Designing a minibinder against a Leucobacter DUF7832 protein

A tryptophan on a short helix is the landmark of this site on the DUF7832 domain-containing protein from Leucobacter. Near it lie a hydrophobic patch and a run of acidic residues. The structures and binding changes described here were all computed, not measured.

Target sequence: MAKLDDVKWHTGGDFPADVPASAGATHMGMFLAWAAQAGLLATEHEVGLGDTVTALRARTITPGTAIRTACDGVLSGELFSQRGGRFAEAYYDADEGSYLDDYADEFWDTGETIYHVPDSWVSYDRIAARVSERYEVWLAAKGRARGLERARGLGHGHESGADD

Starting 70-residue binder: MSKIKRFFLAIFLSLLGFVEKKNYPDDSELRSLAAQIEEALESDDDSEEDDEKFRRLLRKFHKEVKKGDQ

Folding the sequences together gives this model.
């Protein structure tokens, strides 16, 4: 199981002295909360995660709190549904236009550092809109790939492009 | 220093400090990436090309930290 991110990578080093250690989880929490709203977290067998999804959808906890209290400070692939995991793997650590790139593009002019972004639903609404755009692009790309597979699997003209 | 570099400086310093405290195996890739990031932070170039180079180095650094903690 692969970690996408871990609070201790942030707070275990030279972390800013003017923010609480809890601020290391904020950016991770925003992604988790987006996945909860999008129905992309694993909900079946993880009792603690099920309560967390309910709380995130109801906005009764903050996104960063969910990482610390329900995920033991770790954002890992097992937290997601199969589809959510595939998206997170493609996007969170993308070589271009990654989640952290989008996070920085959204917040670079509103706070001093990544750790100064407030753990709030106002912050969530800003970054979630950008993540949703990425998800829709990713879905459209997968839809095109499936359409091409179907076209190639049609009939006995299966000798690719026989009907051109 | 560009505004993007300033925003990301804290994450680089946090990750670098974590690596140093955890006694990661001697990893010339991490040291090379850290040196390149430090050089990029000293640059006065505010171009989008320089910012993208910086982002790419930081993404690679983050990935190496992740690999060492799997």
């Amino acid at each position: 199981m692969a970690k996408l991110d871990d609070v201790k990578w942030h707070t275990g080093g030279d972390f800013p002295a003017d923010v609480p250690a809890s601020a290391g989880a904020t950016h991770m929490g925003m992604f988790l909360a987006w996945a909860a709203q999008a129905g992309l977290l694993a909900t079946e067998h993880e009792v603690g995660l099920g309560d967390t999804v309910t709380a995130l959808r109801a906005r009764t906890i903050t996104p960063g709190t969910a990482i610390r209290t329900a995920c033991d400070g770790v954002l890992s692939g097992e937290l997601f549904s199969q589809r959510g995991g595939r998206f997170a793997e493609a996007y969170y650590d993308a070589d271009e236009g990654s989640y952290l790139d989008d996070y920085a593009d959204e917040f670079w002019d509103t706070g001093e550092t990544i750790y100064h972004v407030p753990d709030s639903w106002v912050s969530y609404d800003r970054i979630a809109a950008r993540v949703s755009e990425r998800y829709e692009v990713w879905l459209a790309a997968k839809g095109r790939a499936r359409g091409l597979e179907r076209a190639r699997g049609l009939g006995h003209g299966h000798e690719s492009g026989a009907d051109d | 220093m560009s505004k993007i570099k300033r925003f990301f400086l804290a994450i680089f310093l946090s990750l670098l400090g974590f690596v140093e405290k955890k006694n990661y195996p001697d990893d010339s890739e991490l040291r090379s990436l850290a040196a390149q990031i430090e050089e990029a932070l000293e640059s006065d170039d505010d171009s989008e090309e320089d910012d993208e180079k910086f982002r790419r180095l930081l993404r690679k650094f983050h990935k190496e930290v992740k690999k060492g903690d799997q």

The binder's first helix lay across the hydrophobic patch, its third helix faced the acidic run, and its tail reached that tryptophan, the target's Trp9. Each variant carried one binder mutation and was compared with the parent sequence, meaning the best design up to that point.

The first variant changed Ile4 to Val, in the first helix, where the isoleucine rested on the target's Ala104 and Trp108. Predicted binding was preserved, and the parent stayed. The shorter valine made no steady target contact, which suggested that this packing contributed little.

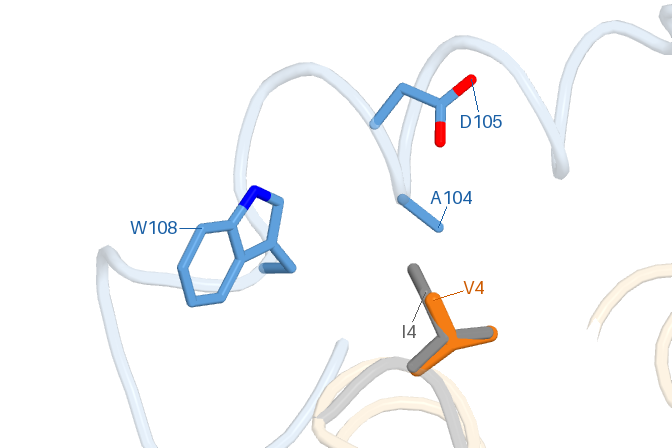
Ile4 to Val near Ala104 and Trp108, with the old side chain in gray, the new one in orange and target residues in blue. The close-ups each come from a single predicted structure, whose polar contacts are dashed; the description keeps to bonds found in a majority of the models.

Arg55 to Tyr replaced a third-helix residue that formed salt bridges with the target's Asp101 and Asp105. The change was neutral for predicted binding and was not kept. Tyrosine found no lasting partner, so those bridges seemed dispensable, perhaps because water competes well for exposed charges.

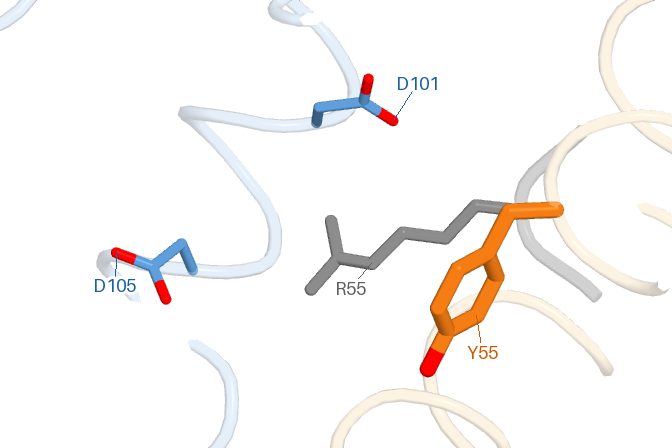
Arg55 to Tyr near the target's Asp101 and Asp105.

Phe18 to Gln altered a first-helix ring that lay against the target's Lys8, Trp9 and Gly12. As I read the prediction, this was a loss for binding, and it was dropped. Glutamine reached only Trp9, and a flexible polar side chain probably covered this surface less well than a flat ring.

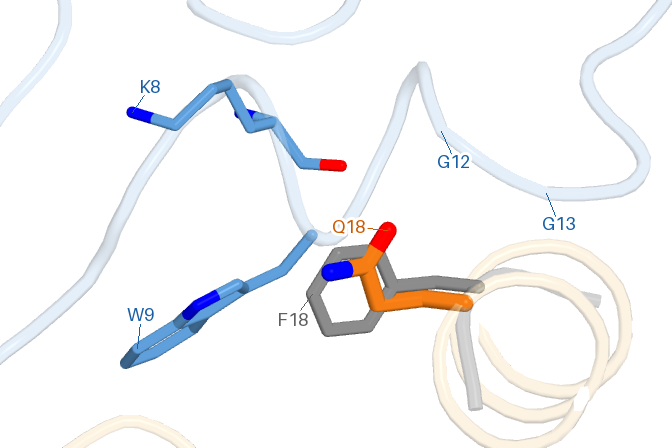
Phe18 to Gln near the target's Lys8, Trp9 and Gly12.

Next came Phe7 to Leu. This first-helix phenylalanine nestled among the target's Ala104, Phe107, Trp108, Thr113, Ile114 and Val117. Carrying leucine, the binder formed a weaker predicted interaction than the parent, which stayed. Leucine no longer reached Phe107 or Val117 and likely left the pocket underfilled.

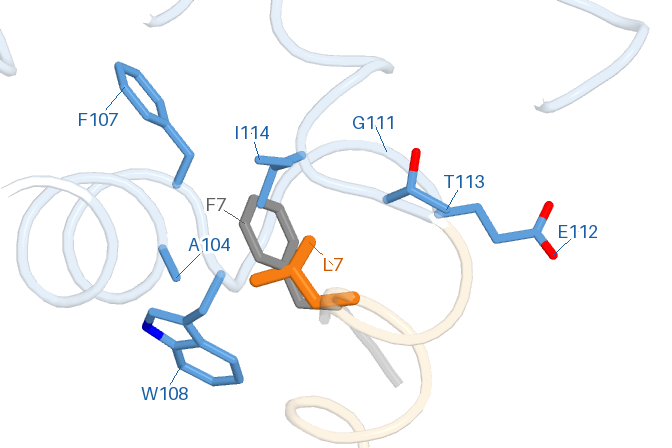
Phe7 to Leu among the target's Ala104, Phe107, Trp108 and Ile114.

Arg55 to His revisited the arginine paired with the target's Asp101 and Asp105. Modelled binding was impaired, so arginine remained. Histidine only grazed Asp101. Since tyrosine had given up the same salt bridges harmlessly, the contacts did not explain the drop.

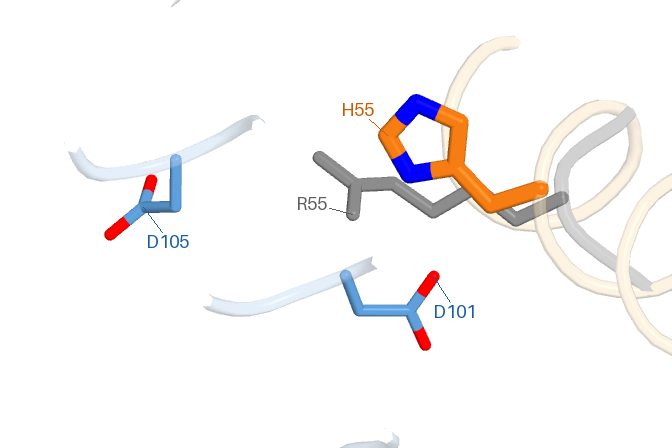
Arg55 to His near the target's Asp101 and Asp105.

One turn along, Arg59 to Ala removed a side chain that bridged to the target's Asp101, leaned on Asp95 and hydrogen-bonded to its backbone. The change helped predicted binding, and this variant became the parent. Alanine kept only a contact with Asp95, while the binder's Arg55 and Arg56 settled against the target's Asp101 and Glu96, respectively. Removing a bulky arginine may have let its neighbors seat better.

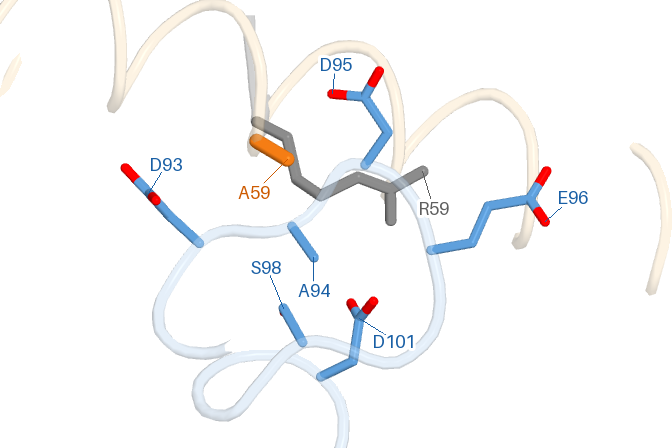
Arg59 to Ala near the target's Asp95, Glu96 and Asp101.

In the binder's tail, Asp69 to Glu lengthened a residue that paired with the target's Lys3, sat near the like-charged Asp6, and both touched and hydrogen-bonded to Trp9. The way I see it, this was a predicted loss, and aspartate stayed. Glutamate kept the salt bridge and packing but lost the hydrogen bond, probably because its extra methylene misplaced the carboxylate.

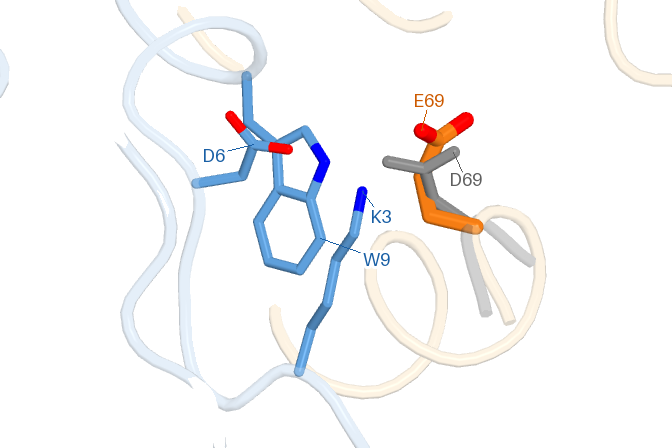
Asp69 to Glu near the target's Lys3, Asp6 and Trp9.

Ser14 to Val changed a first-helix residue that touched the target's His10 and Tyr115 and hydrogen-bonded to the His10 backbone. With valine, the computed interaction was weaker than the parent's, and the mutation was discarded. Valine added contact with the target's Phe15 but had no hydroxyl to offer. A small polar residue seemed to suit this spot beside the backbone better than a branched, greasy one.

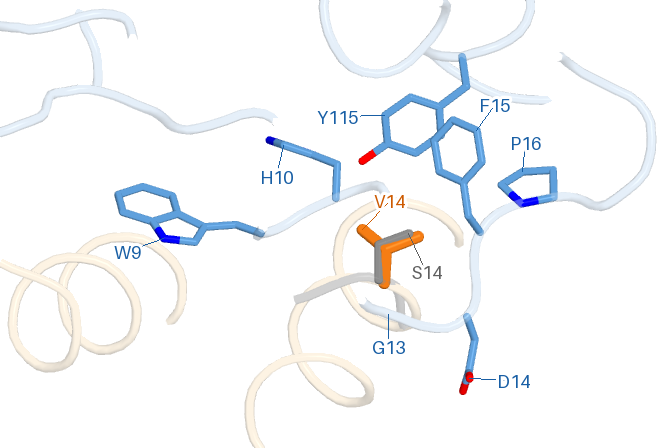
Ser14 to Val near the target's His10, Phe15 and Tyr115.

The binder's Lys3, at the start of the first helix, lay on the target's Trp108. Under Lys3 to Phe, predicted binding improved, and the mutation was carried forward. The partner was still Trp108, but an aromatic ring plausibly covered the indole better than a flexible, charged chain.

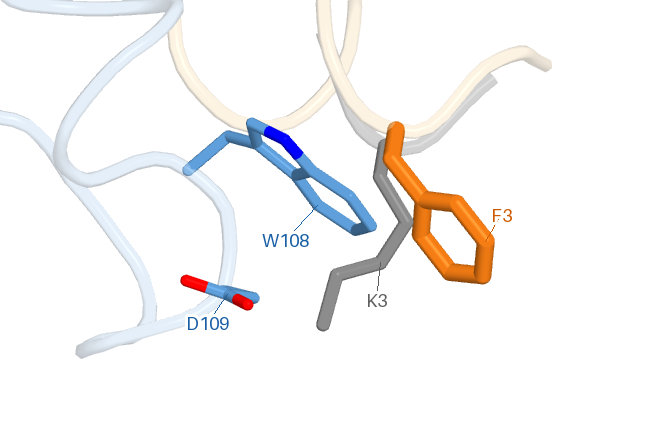
Binder Lys3 to Phe beside the target's Trp108.

Ala59 to Arg reversed the earlier mutation, at a point where alanine merely brushed the target's Asp93, Ala94 and Asp95. The change hurt predicted binding, so alanine stayed. Arginine recovered its bonds to Asp95 and Asp101, but the binder's Arg56 lost its packing and salt bridge with the target's Glu96. This supported the idea that the two arginines interfered with each other.

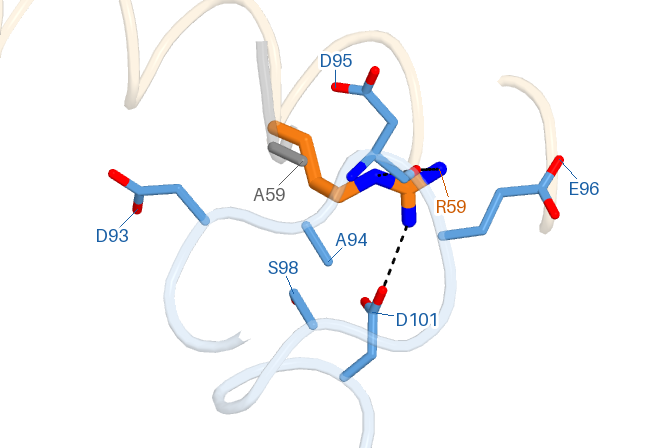
Ala59 to Arg near the target's Asp95, Glu96 and Asp101.

Ala10 to Arg enlarged a first-helix residue that sat against the target's Thr113 and Tyr115. I read the result as a large predicted loss, and it was rejected. Arginine kept those partners, touched the target's Pro16, and made a salt bridge and a hydrogen bond with Asp14. The new contacts did not account for the result, though confining a long, charged side chain here may have been costly.

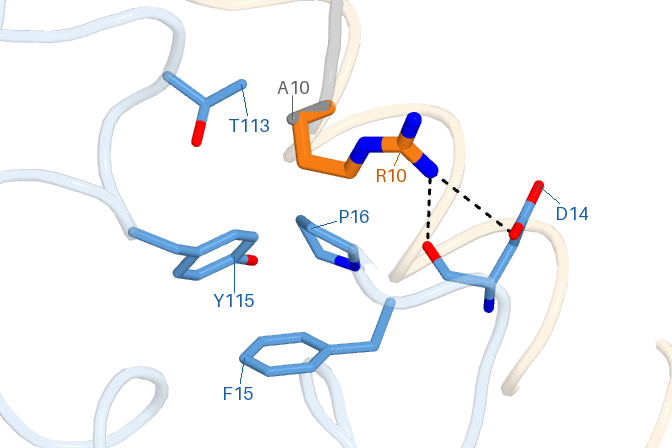
Ala10 to Arg near the target's Asp14, Pro16, Thr113 and Tyr115.

Phe18 to Trp enlarged the ring that now rested on the target's Lys8 and Trp9. Carrying tryptophan, the binder roughly matched the parent's predicted interaction, and phenylalanine was retained. The indole kept both contacts and also reached the target's Gly12. Taken with the glutamine result, this suggested that either aromatic face would do.

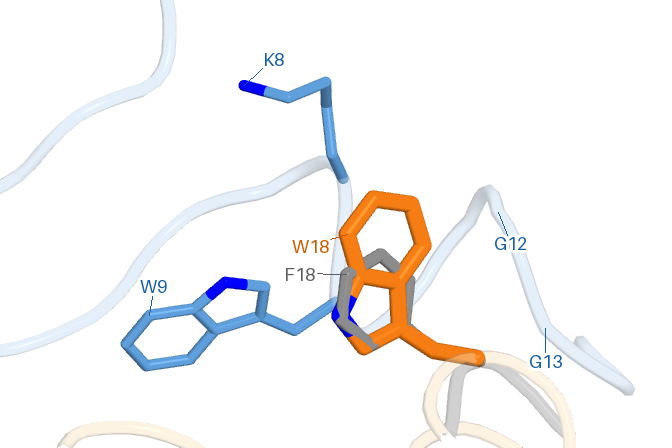
Phe18 to Trp near the target's Lys8, Trp9 and Gly12.

Arg56 to Ala shortened a third-helix residue that lay along the target's Asp95 and Glu96 and formed a salt bridge with the latter. Predicted binding was severely impaired, so the parent stood. Alanine scarcely reached Asp95, and the binder's Ile11 lost touch with the target's Ile114. This arginine appeared to anchor the binder to the acidic loop.

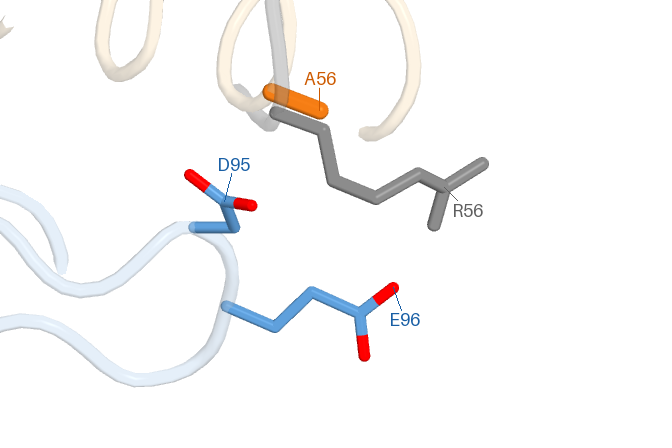
Arg56 to Ala near the target's Asp95 and Glu96.

Back on the first helix, Phe8 to Leu replaced a ring touching the target's Leu100 and Ala104. The change was neutral for modelled binding and was not adopted. Leucine held on to Ala104 alone, which was apparently enough.

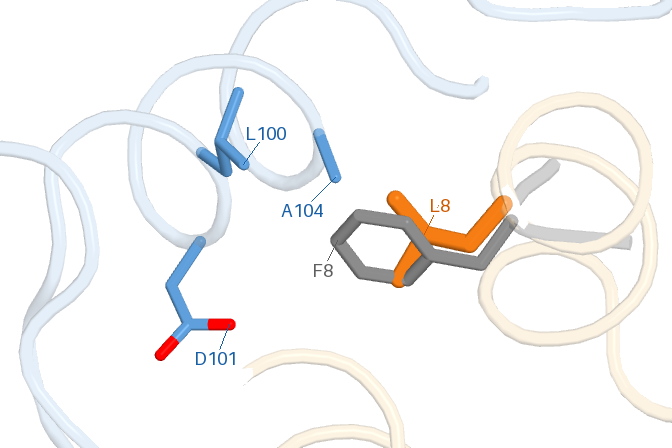
Phe8 to Leu near the target's Leu100 and Ala104.

Phe7 to Tyr added a hydroxyl to the ring in the pocket lined by the target's Ala104, Phe107, Trp108, Thr113, Ile114 and Val117. To my eye the prediction showed a heavy loss, and phenylalanine stayed. Tyrosine hydrogen-bonded to the backbone of Phe107 and Thr113, but traded Val117 for the target's Glu112. The hydroxyl probably pulled the ring from its best seat, at a cost those bonds could not repay.

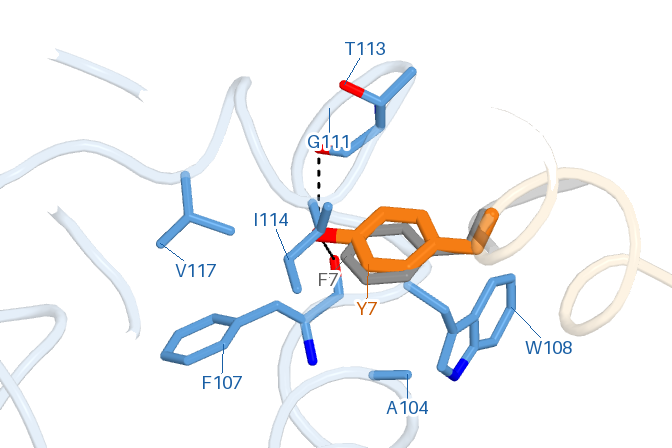
Phe7 to Tyr among the target's Phe107, Trp108, Thr113 and Val117.

Ile11 to Phe altered a mid-helix residue that touched the target's His10 and Ile114. With phenylalanine, the predicted interaction was stronger than the parent's, and this became the new parent. The ring kept the same partners, while the binder's Phe7 gained contact with the target's Tyr103 and a backbone hydrogen bond to Ile114. The binder's Ser14 lost its bond to His10, but the larger ring may have seated the helix more snugly overall.

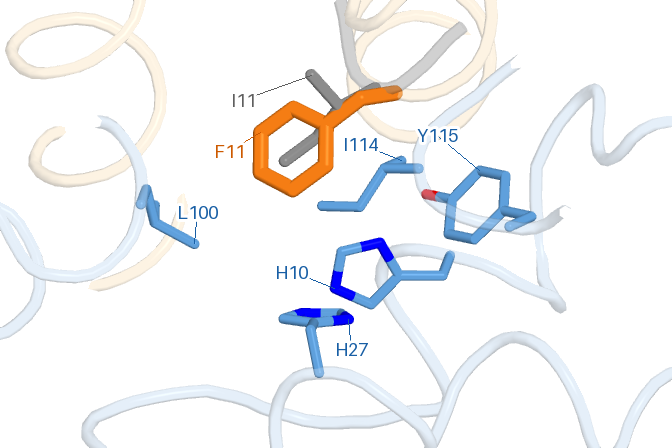
Ile11 to Phe near the target's His10 and Ile114.

Phe7 to Tyr was then tried in this new background, where the phenylalanine had added those links to the target's Tyr103 and Ile114. Computed binding was again badly impaired, and the parent stayed. Tyrosine bonded to the target's Thr113 backbone but lost Tyr103, Val117 and the backbone bond to Ile114. Once more, the pocket seemed unable to take the hydroxyl without displacing the ring.

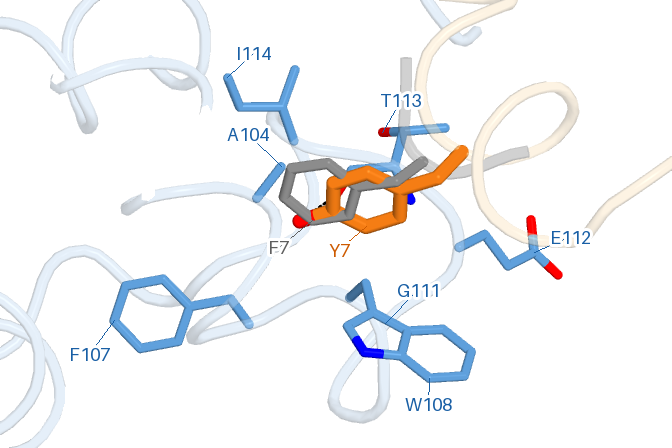
Phe7 to Tyr in the Phe11 background, near the target's Phe107, Thr113 and Ile114.

Arg55 to Met replaced an arginine that now leaned on the target's Asp101 and bridged to Asp105. The change was neutral for predicted binding and was not kept. Methionine lay against Asp101 and the target's Leu100, another sign that positive charge was optional here.

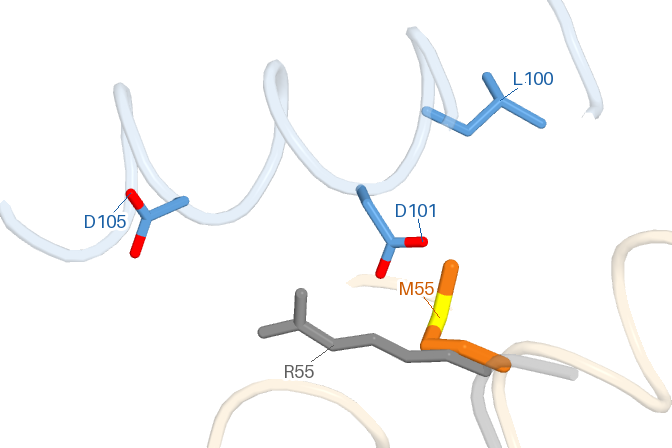
Arg55 to Met near the target's Leu100, Asp101 and Asp105.

The best design therefore carried Lys3 to Phe, Ile11 to Phe and Arg59 to Ala. Its predicted binding was far better than that of the starting design, and its interface was modelled with confidence.

Final sequence: MSFIKRFFLAFFLSLLGFVEKKNYPDDSELRSLAAQIEEALESDDDSEEDDEKFRRLLAKFHKEVKKGDQ

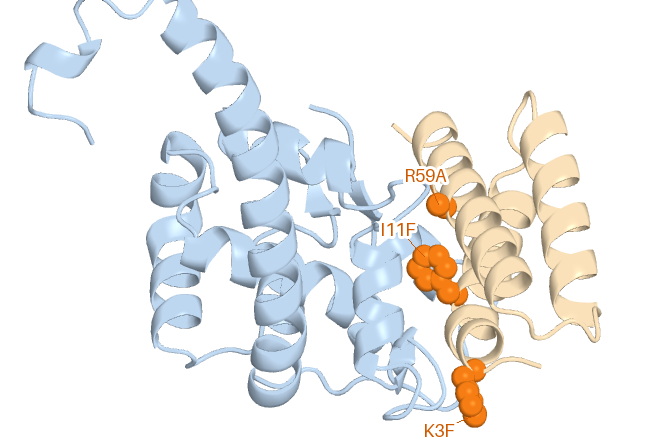
The final complex, with the target in pale blue, the binder in pale orange and the mutated side chains as orange spheres.

Overall, the predictions favored an aromatic face on the binder's first helix. Phe7 filled the pocket around the target's Phe107 and Val117, where leucine fared worse and tyrosine far worse. Phenylalanine also beat the original residues at binder position 3, on the target's Trp108, and position 11, against its His10 and Ile114. Position 18 took either phenylalanine or tryptophan beside the target's Trp9, but suffered with glutamine. Between these rings, the binder's small Ala10 and Ser14 were preferred to arginine and valine, while positions 4 and 8 tolerated smaller hydrophobic residues.

On the polar side, the predictions favored the binder's Arg56 against the target's Glu96, alanine at nearby position 59, and the short Asp69 bonded to the target's Trp9. Binder position 55 accepted tyrosine or methionine, though histidine fared worse. The main thing to avoid was adding polar contacts for their own sake: arginine at 10 or 59 and tyrosine at 7 all made new bonds yet weakened predicted binding.